# Designing a minibinder for a putative Synechococcales nuclease

The target is a putative nuclease from Synechococcales, or possibly one domain of it: MKEPVRLVSVGDGDTIRVIDKVGKKITIRLACIDAPETSQRRSGDWSTKTLQELISNQKLFIKTQAKDRYGRTVAEVYVNSKNINLQLVRIGAAYAYRKYLNQCDQSAYIYAEDKARQLNLGIWGIYMPNEKPWEHRQLRRK

The starting minibinder has 75 residues: MKTWEYFEKKLKEIFEKFLKIKDPEERRKFAEKIRDFFRSEGSKATLQTSLLDEMEKLAKKNPALYKVLAEVFQE

Computed backbone of the complex, before any changes:
Amino acid sequence: MKEPVRLVSVGDGDTIRVIDKVGKKITIRLACIDAPETSQRRSGDWSTKTLQELISNQKLFIKTQAKDRYGRTVAEVYVNSKNINLQLVRIGAAYAYRKYLNQCDQSAYIYAEDKARQLNLGIWGIYMPNEKPWEHRQLRRK
Amino acid sequence: MKTWEYFEKKLKEIFEKFLKIKDPEERRKFAEKIRDFFRSEGSKATLQTSLLDEMEKLAKKNPALYKVLAEVFQE
């Protein structure tokens, strides 16, 4: 069910490039979440850095759901037993993508987003790891 | 670079100490230290996920103490 992959690069907070077990380079779109774009400056940069921190130097596995219209593999990404897509929502690095939760544990993703919001984490709060207060103030201009 | 296992071990120890605090004022001060650590510049994503894991365990073991912690995160 879960397949091993090797990380090549992180595109943004919900996109990575990997090499699958047959040596093919593929783009993974992280299922069931929507991260701020890198064009959203601080929130997009932080979301990308957060994903990097969770998956760098780790053995990755994917659970594939589909291919999208752009040829990307839509999947949940795992390190050990941890669902990285879900962890991004838990810490406020991504939104639960409610329109596209059908192949994920919908209650877990919605709960994770609700808790992140209640605890003022990441994109939901004024305190972001690795950001100074002035960086946070600049974020609100978007 | 610190690993998932390192953070899990350290945070488990911190939360074991937290569970032993009975005085309401001491509980709040300890909860504020946990929140400030979570928000610090050295707090990486792996630490944050491990800390949230411990908070979820706390919610089951001592809901009242969890509520104190959750309240300081909302400030």

The target site is mostly helical. It offers nonpolar surface at W46, L54, I91, L119 and L121, alongside charged E53, K82, R90 and K115. The binder's third helix supplies much of the interface, while its fourth meets the target around Q118.

Structures and binding effects here are a prediction model's plausible guesses, not measurements. Each trial applies its swaps to the best design so far.

## Trial 1: L52R, E56Q

Q: Binder L52 rests against target R90, I91 and L121, and binder E56 forms a salt bridge with R90. What do arginine and glutamine do here?

A: The variant scores far below the start. The binder shifts, with R52 meeting target L121 and Q56 meeting target L119. Adding positive charge and removing negative charge beside target R90 is probably unfavorable.

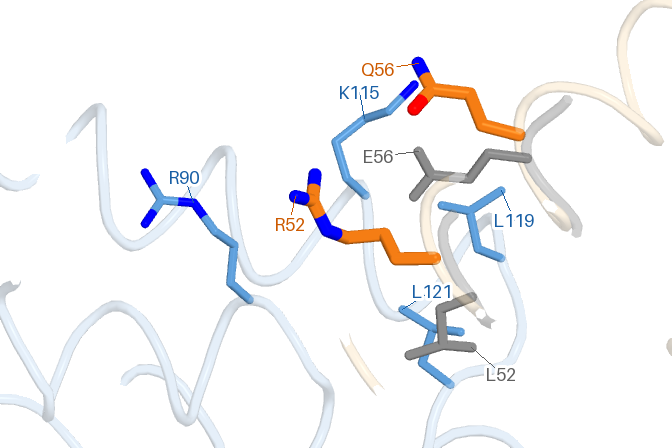
L52R and E56Q (old side chains gray, new orange) with target R90, L119 and L121 (blue). In every panel, a dashed line is a polar contact in that particular model; only those that persist from model to model count as bonds in the text.

## Trial 2: E16D, A59L

Q: Neither binder E16 nor A59 consistently touches the target. Does shortening one and enlarging the other matter?

A: The pair scores above the start and is carried forward. D16 stays off the interface, L59 grazes target Y111 and K115, and binder E56 trades its salt bridge for a hydrogen bond to Y111. Leucine may extend the interface, though neither swap is tested alone.

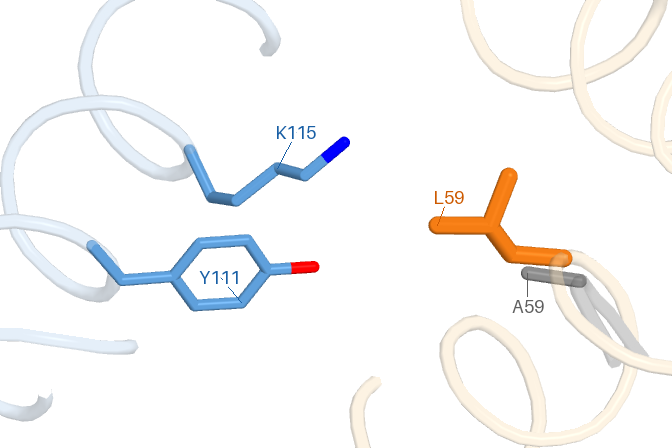
A59L with target Y111 and K115.

## Trial 3: R27Q, Q48Y

Q: Binder R27 has no steady partner, and Q48 just brushes target W46 and I91. How do glutamine and tyrosine compare?

A: They are expected to reduce affinity sharply. Y48 packs against both target residues, but binder E8 loses a salt bridge to target K82 and binder T49 leaves target I91. These losses may outweigh the added packing.

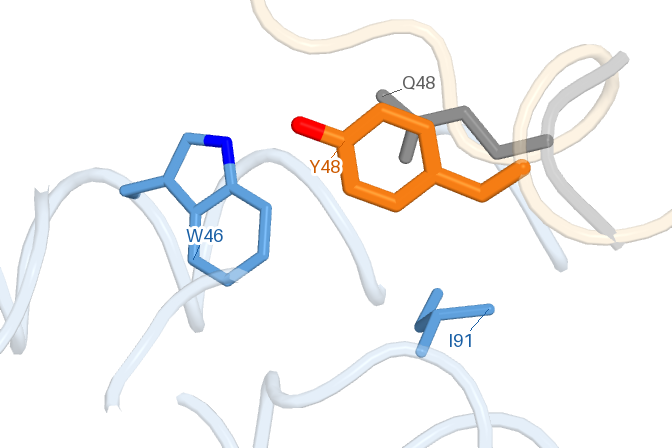
Q48Y with target W46 and I91.

## Trial 4: Q48Y, S50A

Q: Suppose the same tyrosine comes with alanine at binder S50, which has no stable target contact?

A: This scores far below the best design so far. Y48 reaches target I91 and L121, while binder T49 and F38 lose those respective partners. In this setting, the ring may displace its neighbors.

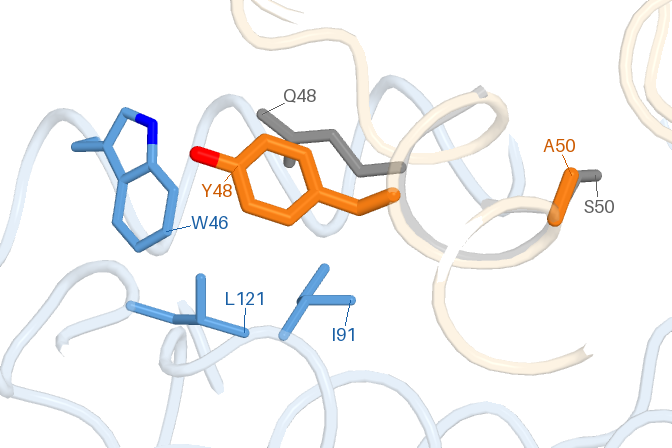
Q48Y and S50A with target W46, I91 and L121.

## Trial 5: S43G, Q48Y, L52M

Q: Binder loop residue S43 lacks a steady contact, while L52 lies on target R90, I91 and L121. What if glycine and methionine accompany the tyrosine?

A: Predicted affinity falls steeply, and no reliable binding arrangement emerges. Glycine might loosen the loop, but there are no contacts to judge by.

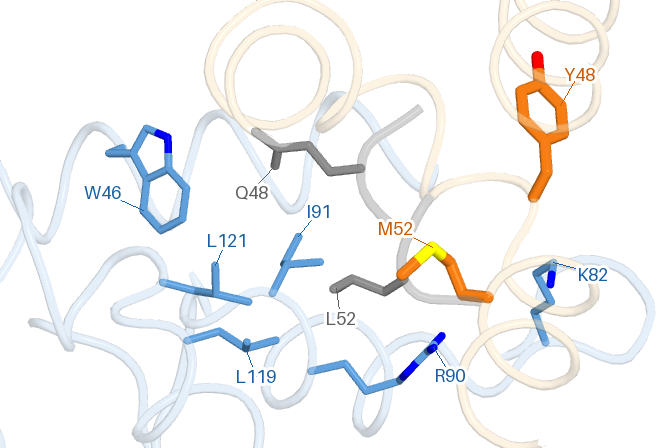
L52M and Q48Y with target W46, R90, I91 and L121.

## Trial 6: Q48M, E56L

Q: Binder Q48 skims target W46 and I91, and binder E56 hydrogen-bonds to target Y111. What happens when both become nonpolar?

A: The result scores far below the best design so far. M48 contacts target W46, I91 and L121, but L56 only grazes target R90, and binder F73 leaves target L119. Lost polar bonding and looser fourth-helix contacts may both contribute.

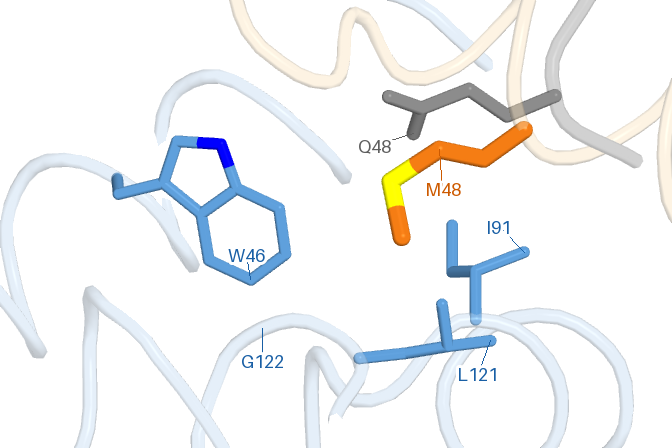
Q48M with target W46, I91 and L121.

## Trial 7: E56D, Y66R, Q74M

Q: Binder E56 hydrogen-bonds to target Y111, Y66 to target K115, and Q74 to target Q118 and N120. How does replacing all three fare?

A: It is expected to reduce affinity greatly. D56 pairs with target R90, but R66 finds no lasting partner and M74 hardly reaches target Q118. The fourth helix's lost hydrogen bonds are a plausible cause.

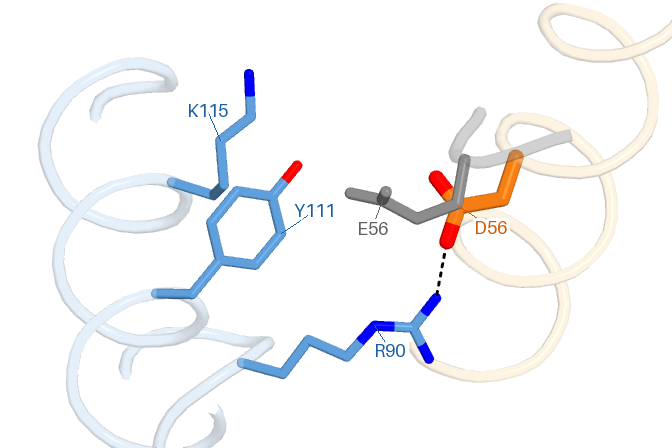
E56D with target R90, Y111 and K115.

## Trial 8: K44R, L59F

Q: Binder K44 lightly touches target E53, as L59 does target Y111 and K115. What do larger side chains bring?

A: They score below the best design so far. R44 still only brushes target E53, F59 makes no steady contact, and binder E56 switches from target Y111 to R90. The rigid ring may fit this edge less well than leucine.

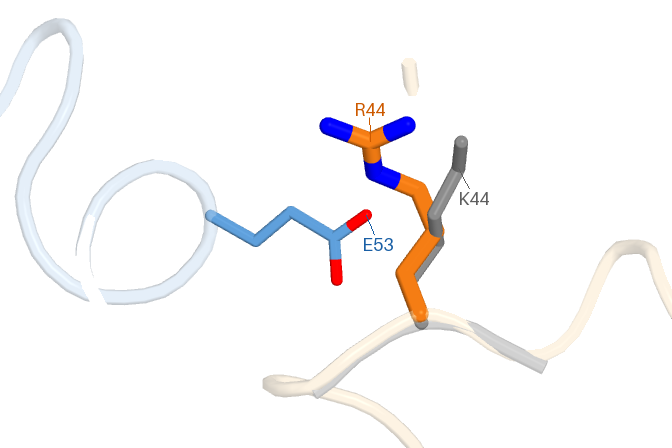
K44R with target E53.

## Trial 9: W4F, M55A, L59K

Q: Binder W4 lies against target L54 and K82, M55 against target L119, and L59 near target K115. What follows from two smaller residues and a lysine?

A: A large drop in affinity is predicted. F4 adds contacts with target V79 and I84, but A55 loses touch and K59 sits near the positive target K115. Repulsion and lost packing are likely costs.

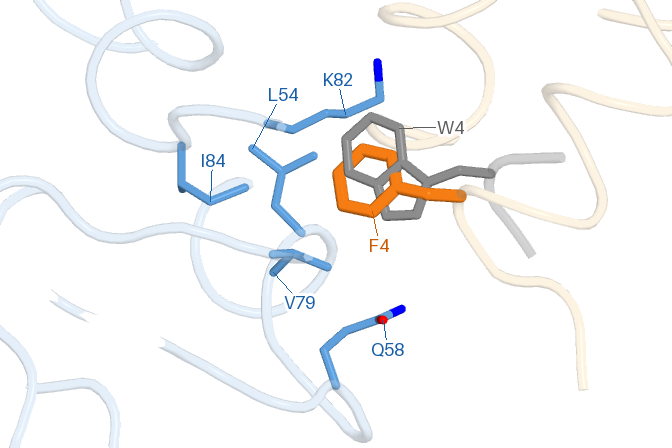
W4F with target L54, V79, K82 and I84.

## Trial 10: Q48A, D53E, A70L

Q: Binder D53 bridges target K82 and R90, while Q48 grazes target W46 and I91, and A70 target L119. What does resizing them do?

A: The variant scores far below the best design so far. A48 meets target I91 and L70 meets target Q118 and L119, but E53 keeps only the K82 bridge. The longer acid may be poorly placed to serve both charges.

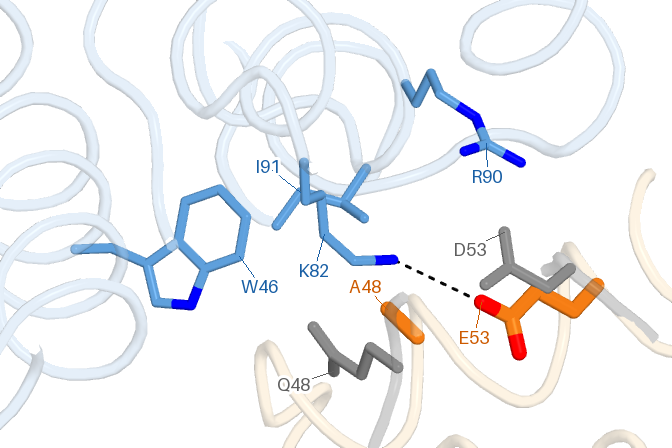
D53E and Q48A with target K82, R90 and I91.

## Trial 11: W4Y, T46N, Q48F

Q: Binder W4 contacts target L54 and K82, T46 skims target E53 and L54, and Q48 skims target W46 and I91. How do tyrosine, asparagine and phenylalanine fare?

A: Together they are expected to reduce affinity markedly. F48 settles against target W46 and I91, but Y4 and N46 hold no steady contacts. Weaker coverage around target L54 may be responsible.

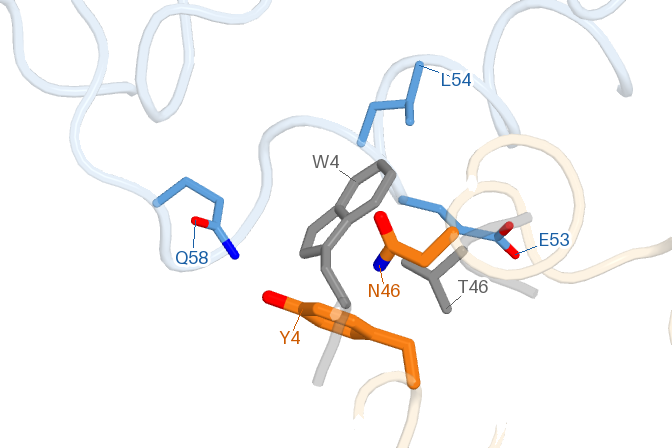
W4Y and T46N with target E53, L54 and Q58.

## Trial 12: Q48Y, L52M, M55A

Q: Binder Q48 and L52 both lie near target I91, and M55 rests on target L119. What if tyrosine and methionine come with alanine at 55?

A: This combination is expected to enhance affinity and becomes the best design so far. Y48 spans target W46, I91 and L121, while M52 reaches target R90, K115 and L119, the last of which A55 only grazes. Binder S43 and T49 gain hydrogen bonds to target W46 and Q87, and binder E56 returns to target R90.

Perhaps alanine leaves room for methionine to lean toward target L119, freeing space for tyrosine. Each swap has also appeared in a lower-scoring variant, so the credit belongs to the set.

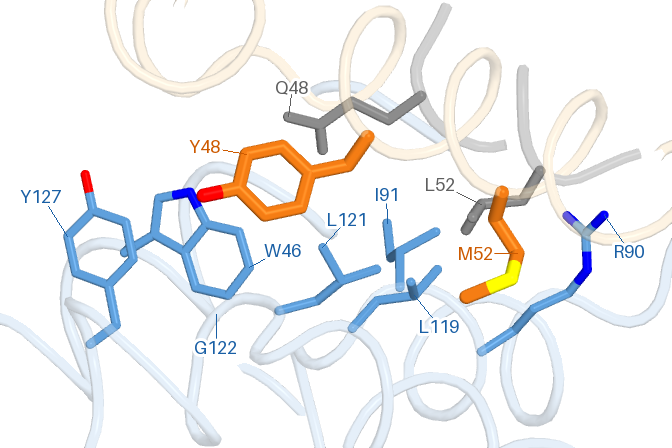
L52M and Q48Y with target W46, R90, I91, L119 and L121.

## Trial 13: S43H, Y48Q, E56S

Q: Binder S43 now contacts target W46 and Y127, Y48 covers the nonpolar patch, and E56 pairs with target R90. What about histidine, glutamine and serine?

A: They score far below the best design so far. H43 lies on target I126 and Y127, but Q48 misses target L121 and S56 scarcely reaches target R90. The missing ring and salt bridge probably matter.

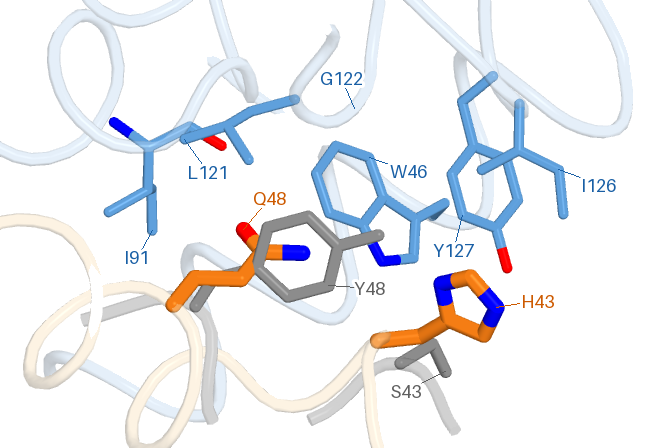
Y48Q and S43H with target W46, I91, I126 and Y127.

## Trial 14: T49N, L51A, F73L

Q: Binder T49 hydrogen-bonds to target Q87, L51 brushes target L121, and F73 rests on target L119. What comes of an amide and two smaller nonpolar residues?

A: Modelled affinity is much lower, and the binder's placement is uncertain. Thinner packing could be involved, though no dependable contacts show it.

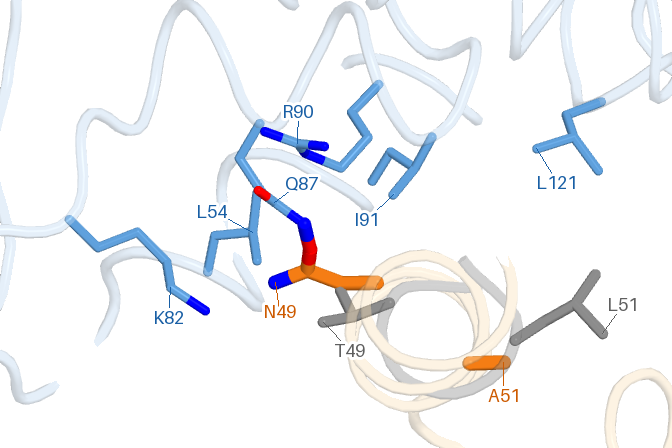
T49N and L51A with target Q87, I91 and L121.

## Trial 15: Y48W, D53P

Q: Binder Y48 covers target W46, I91 and L121, and D53 pairs with target R90. How do tryptophan and proline compare?

A: The pair scores far below the best design so far, with no trustworthy complex. Proline removes a charge and tends to disrupt helices, making it a suspect, but tryptophan's effect cannot be separated.

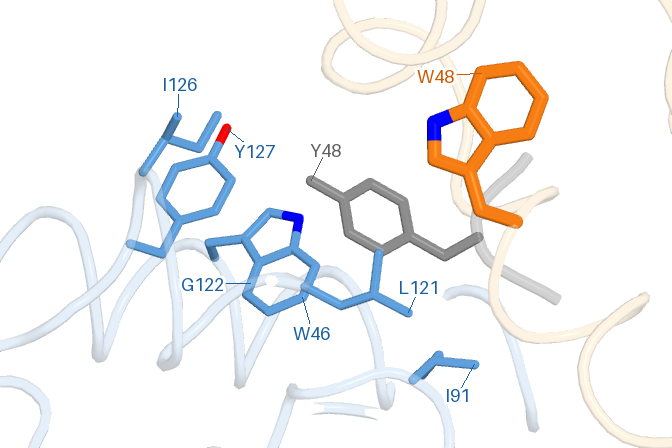
Y48W with target W46, I91 and L121.

## Trial 16: A45V, L51T, Y66R

Q: Binder A45 sits against target E53 and L54, L51 grazes target L121, and Y66 now hydrogen-bonds to target Q118. What do valine, threonine and arginine change?

A: They are expected to reduce affinity severely, and the binding geometry is unresolved. One possibility is that valine and threonine, which branch near the backbone, destabilize the third helix.

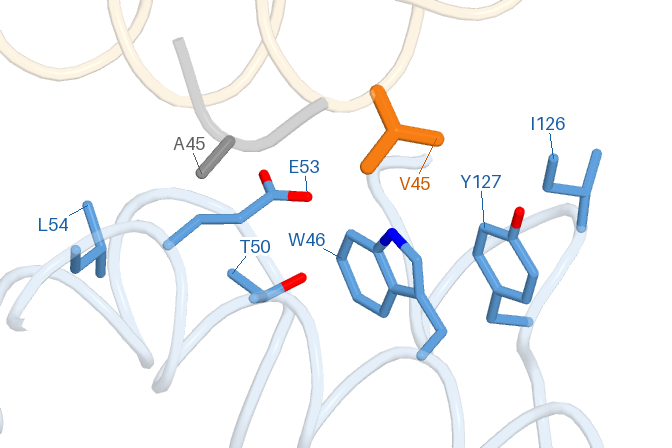
A45V with target T50, E53 and L54.

## Trial 17: S43G, T49V, E56L

Q: Binder S43, T49 and E56 make polar contacts with target W46, Q87 and R90, respectively, the first involving backbone. What if their polar side chains go?

A: The design scores far below the best design so far and cannot be placed with confidence. Valine and leucine cannot form side-chain hydrogen bonds or salt bridges, which may contribute.

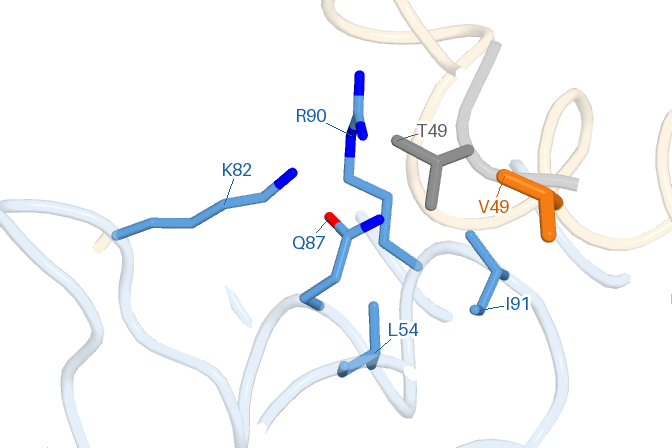
T49V with target Q87, R90 and I91.

## Trial 18: Y48A, M52F, A70E

Q: Binder Y48 and M52 together cover target W46, I91, L119 and L121, while A70 skims target Q118 and L119. How do alanine, phenylalanine and glutamate fare?

A: Expected affinity drops substantially. A48 retains only target I91, F52 meets target R90 and K115 but not L119, and E70 lies against target Q118. Reduced nonpolar coverage is a likely cause, along with binder E56 losing its salt bridge.

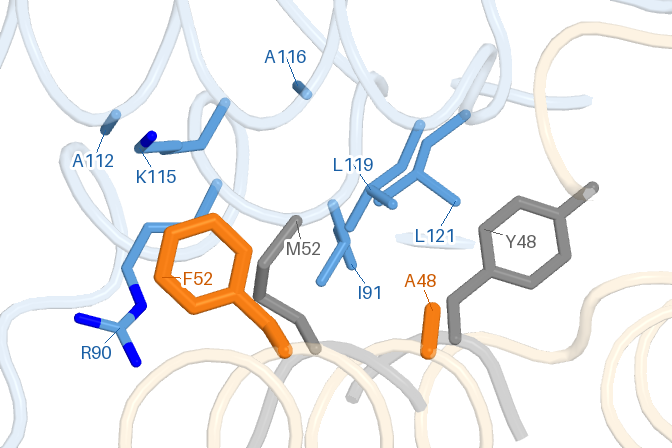
M52F and Y48A with target R90, I91, K115 and L119.

## What this target wants from a binder

The best design overall comes from trial 12. It carries E16D, Q48Y, L52M, M55A and A59L, scores above the start, and has a confidently predicted interface.

Its sequence is: MKTWEYFEKKLKEIFDKFLKIKDPEERRKFAEKIRDFFRSEGSKATLYTSLMDEAEKLLKKNPALYKVLAEVFQE

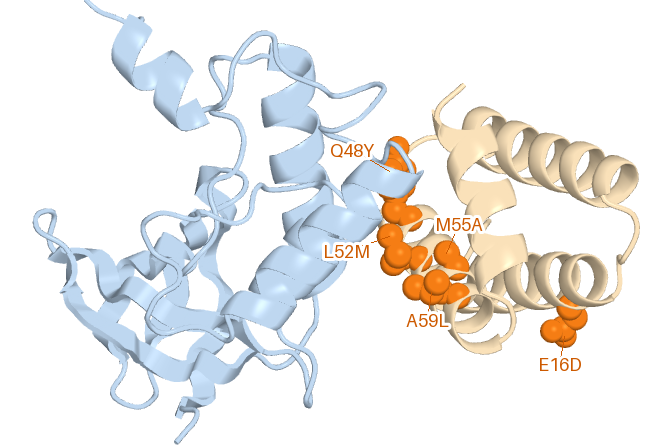
The final complex, with the target pale blue, the binder pale orange and side chains that differ from the start as orange spheres.

The predictions favor a third helix whose side chains fit as a group: tyrosine at 48 over target W46, I91 and L121, flexible methionine at 52 against target R90, K115 and L119, and a small alanine at 55. Leucine at 59 extends the packing along target K115.

Around that center, they favor keeping small binder A45 against target E53 and L54, polar T49 for target Q87, and acidic D53 and E56 for target R90. Binder S43 meets target W46 and Y127, aromatic F38 and F73 cover target L121 and L119, and binder Y66 and Q74 supply hydrogen bonds around target Q118.

The predictions disfavor variants that put positive charge near target R90 or K115, remove those polar partners, introduce proline into the third helix, or enlarge position 48 without adjusting both 52 and 55. Because every trial combines swaps, these preferences are firmer for the combinations than for any single residue.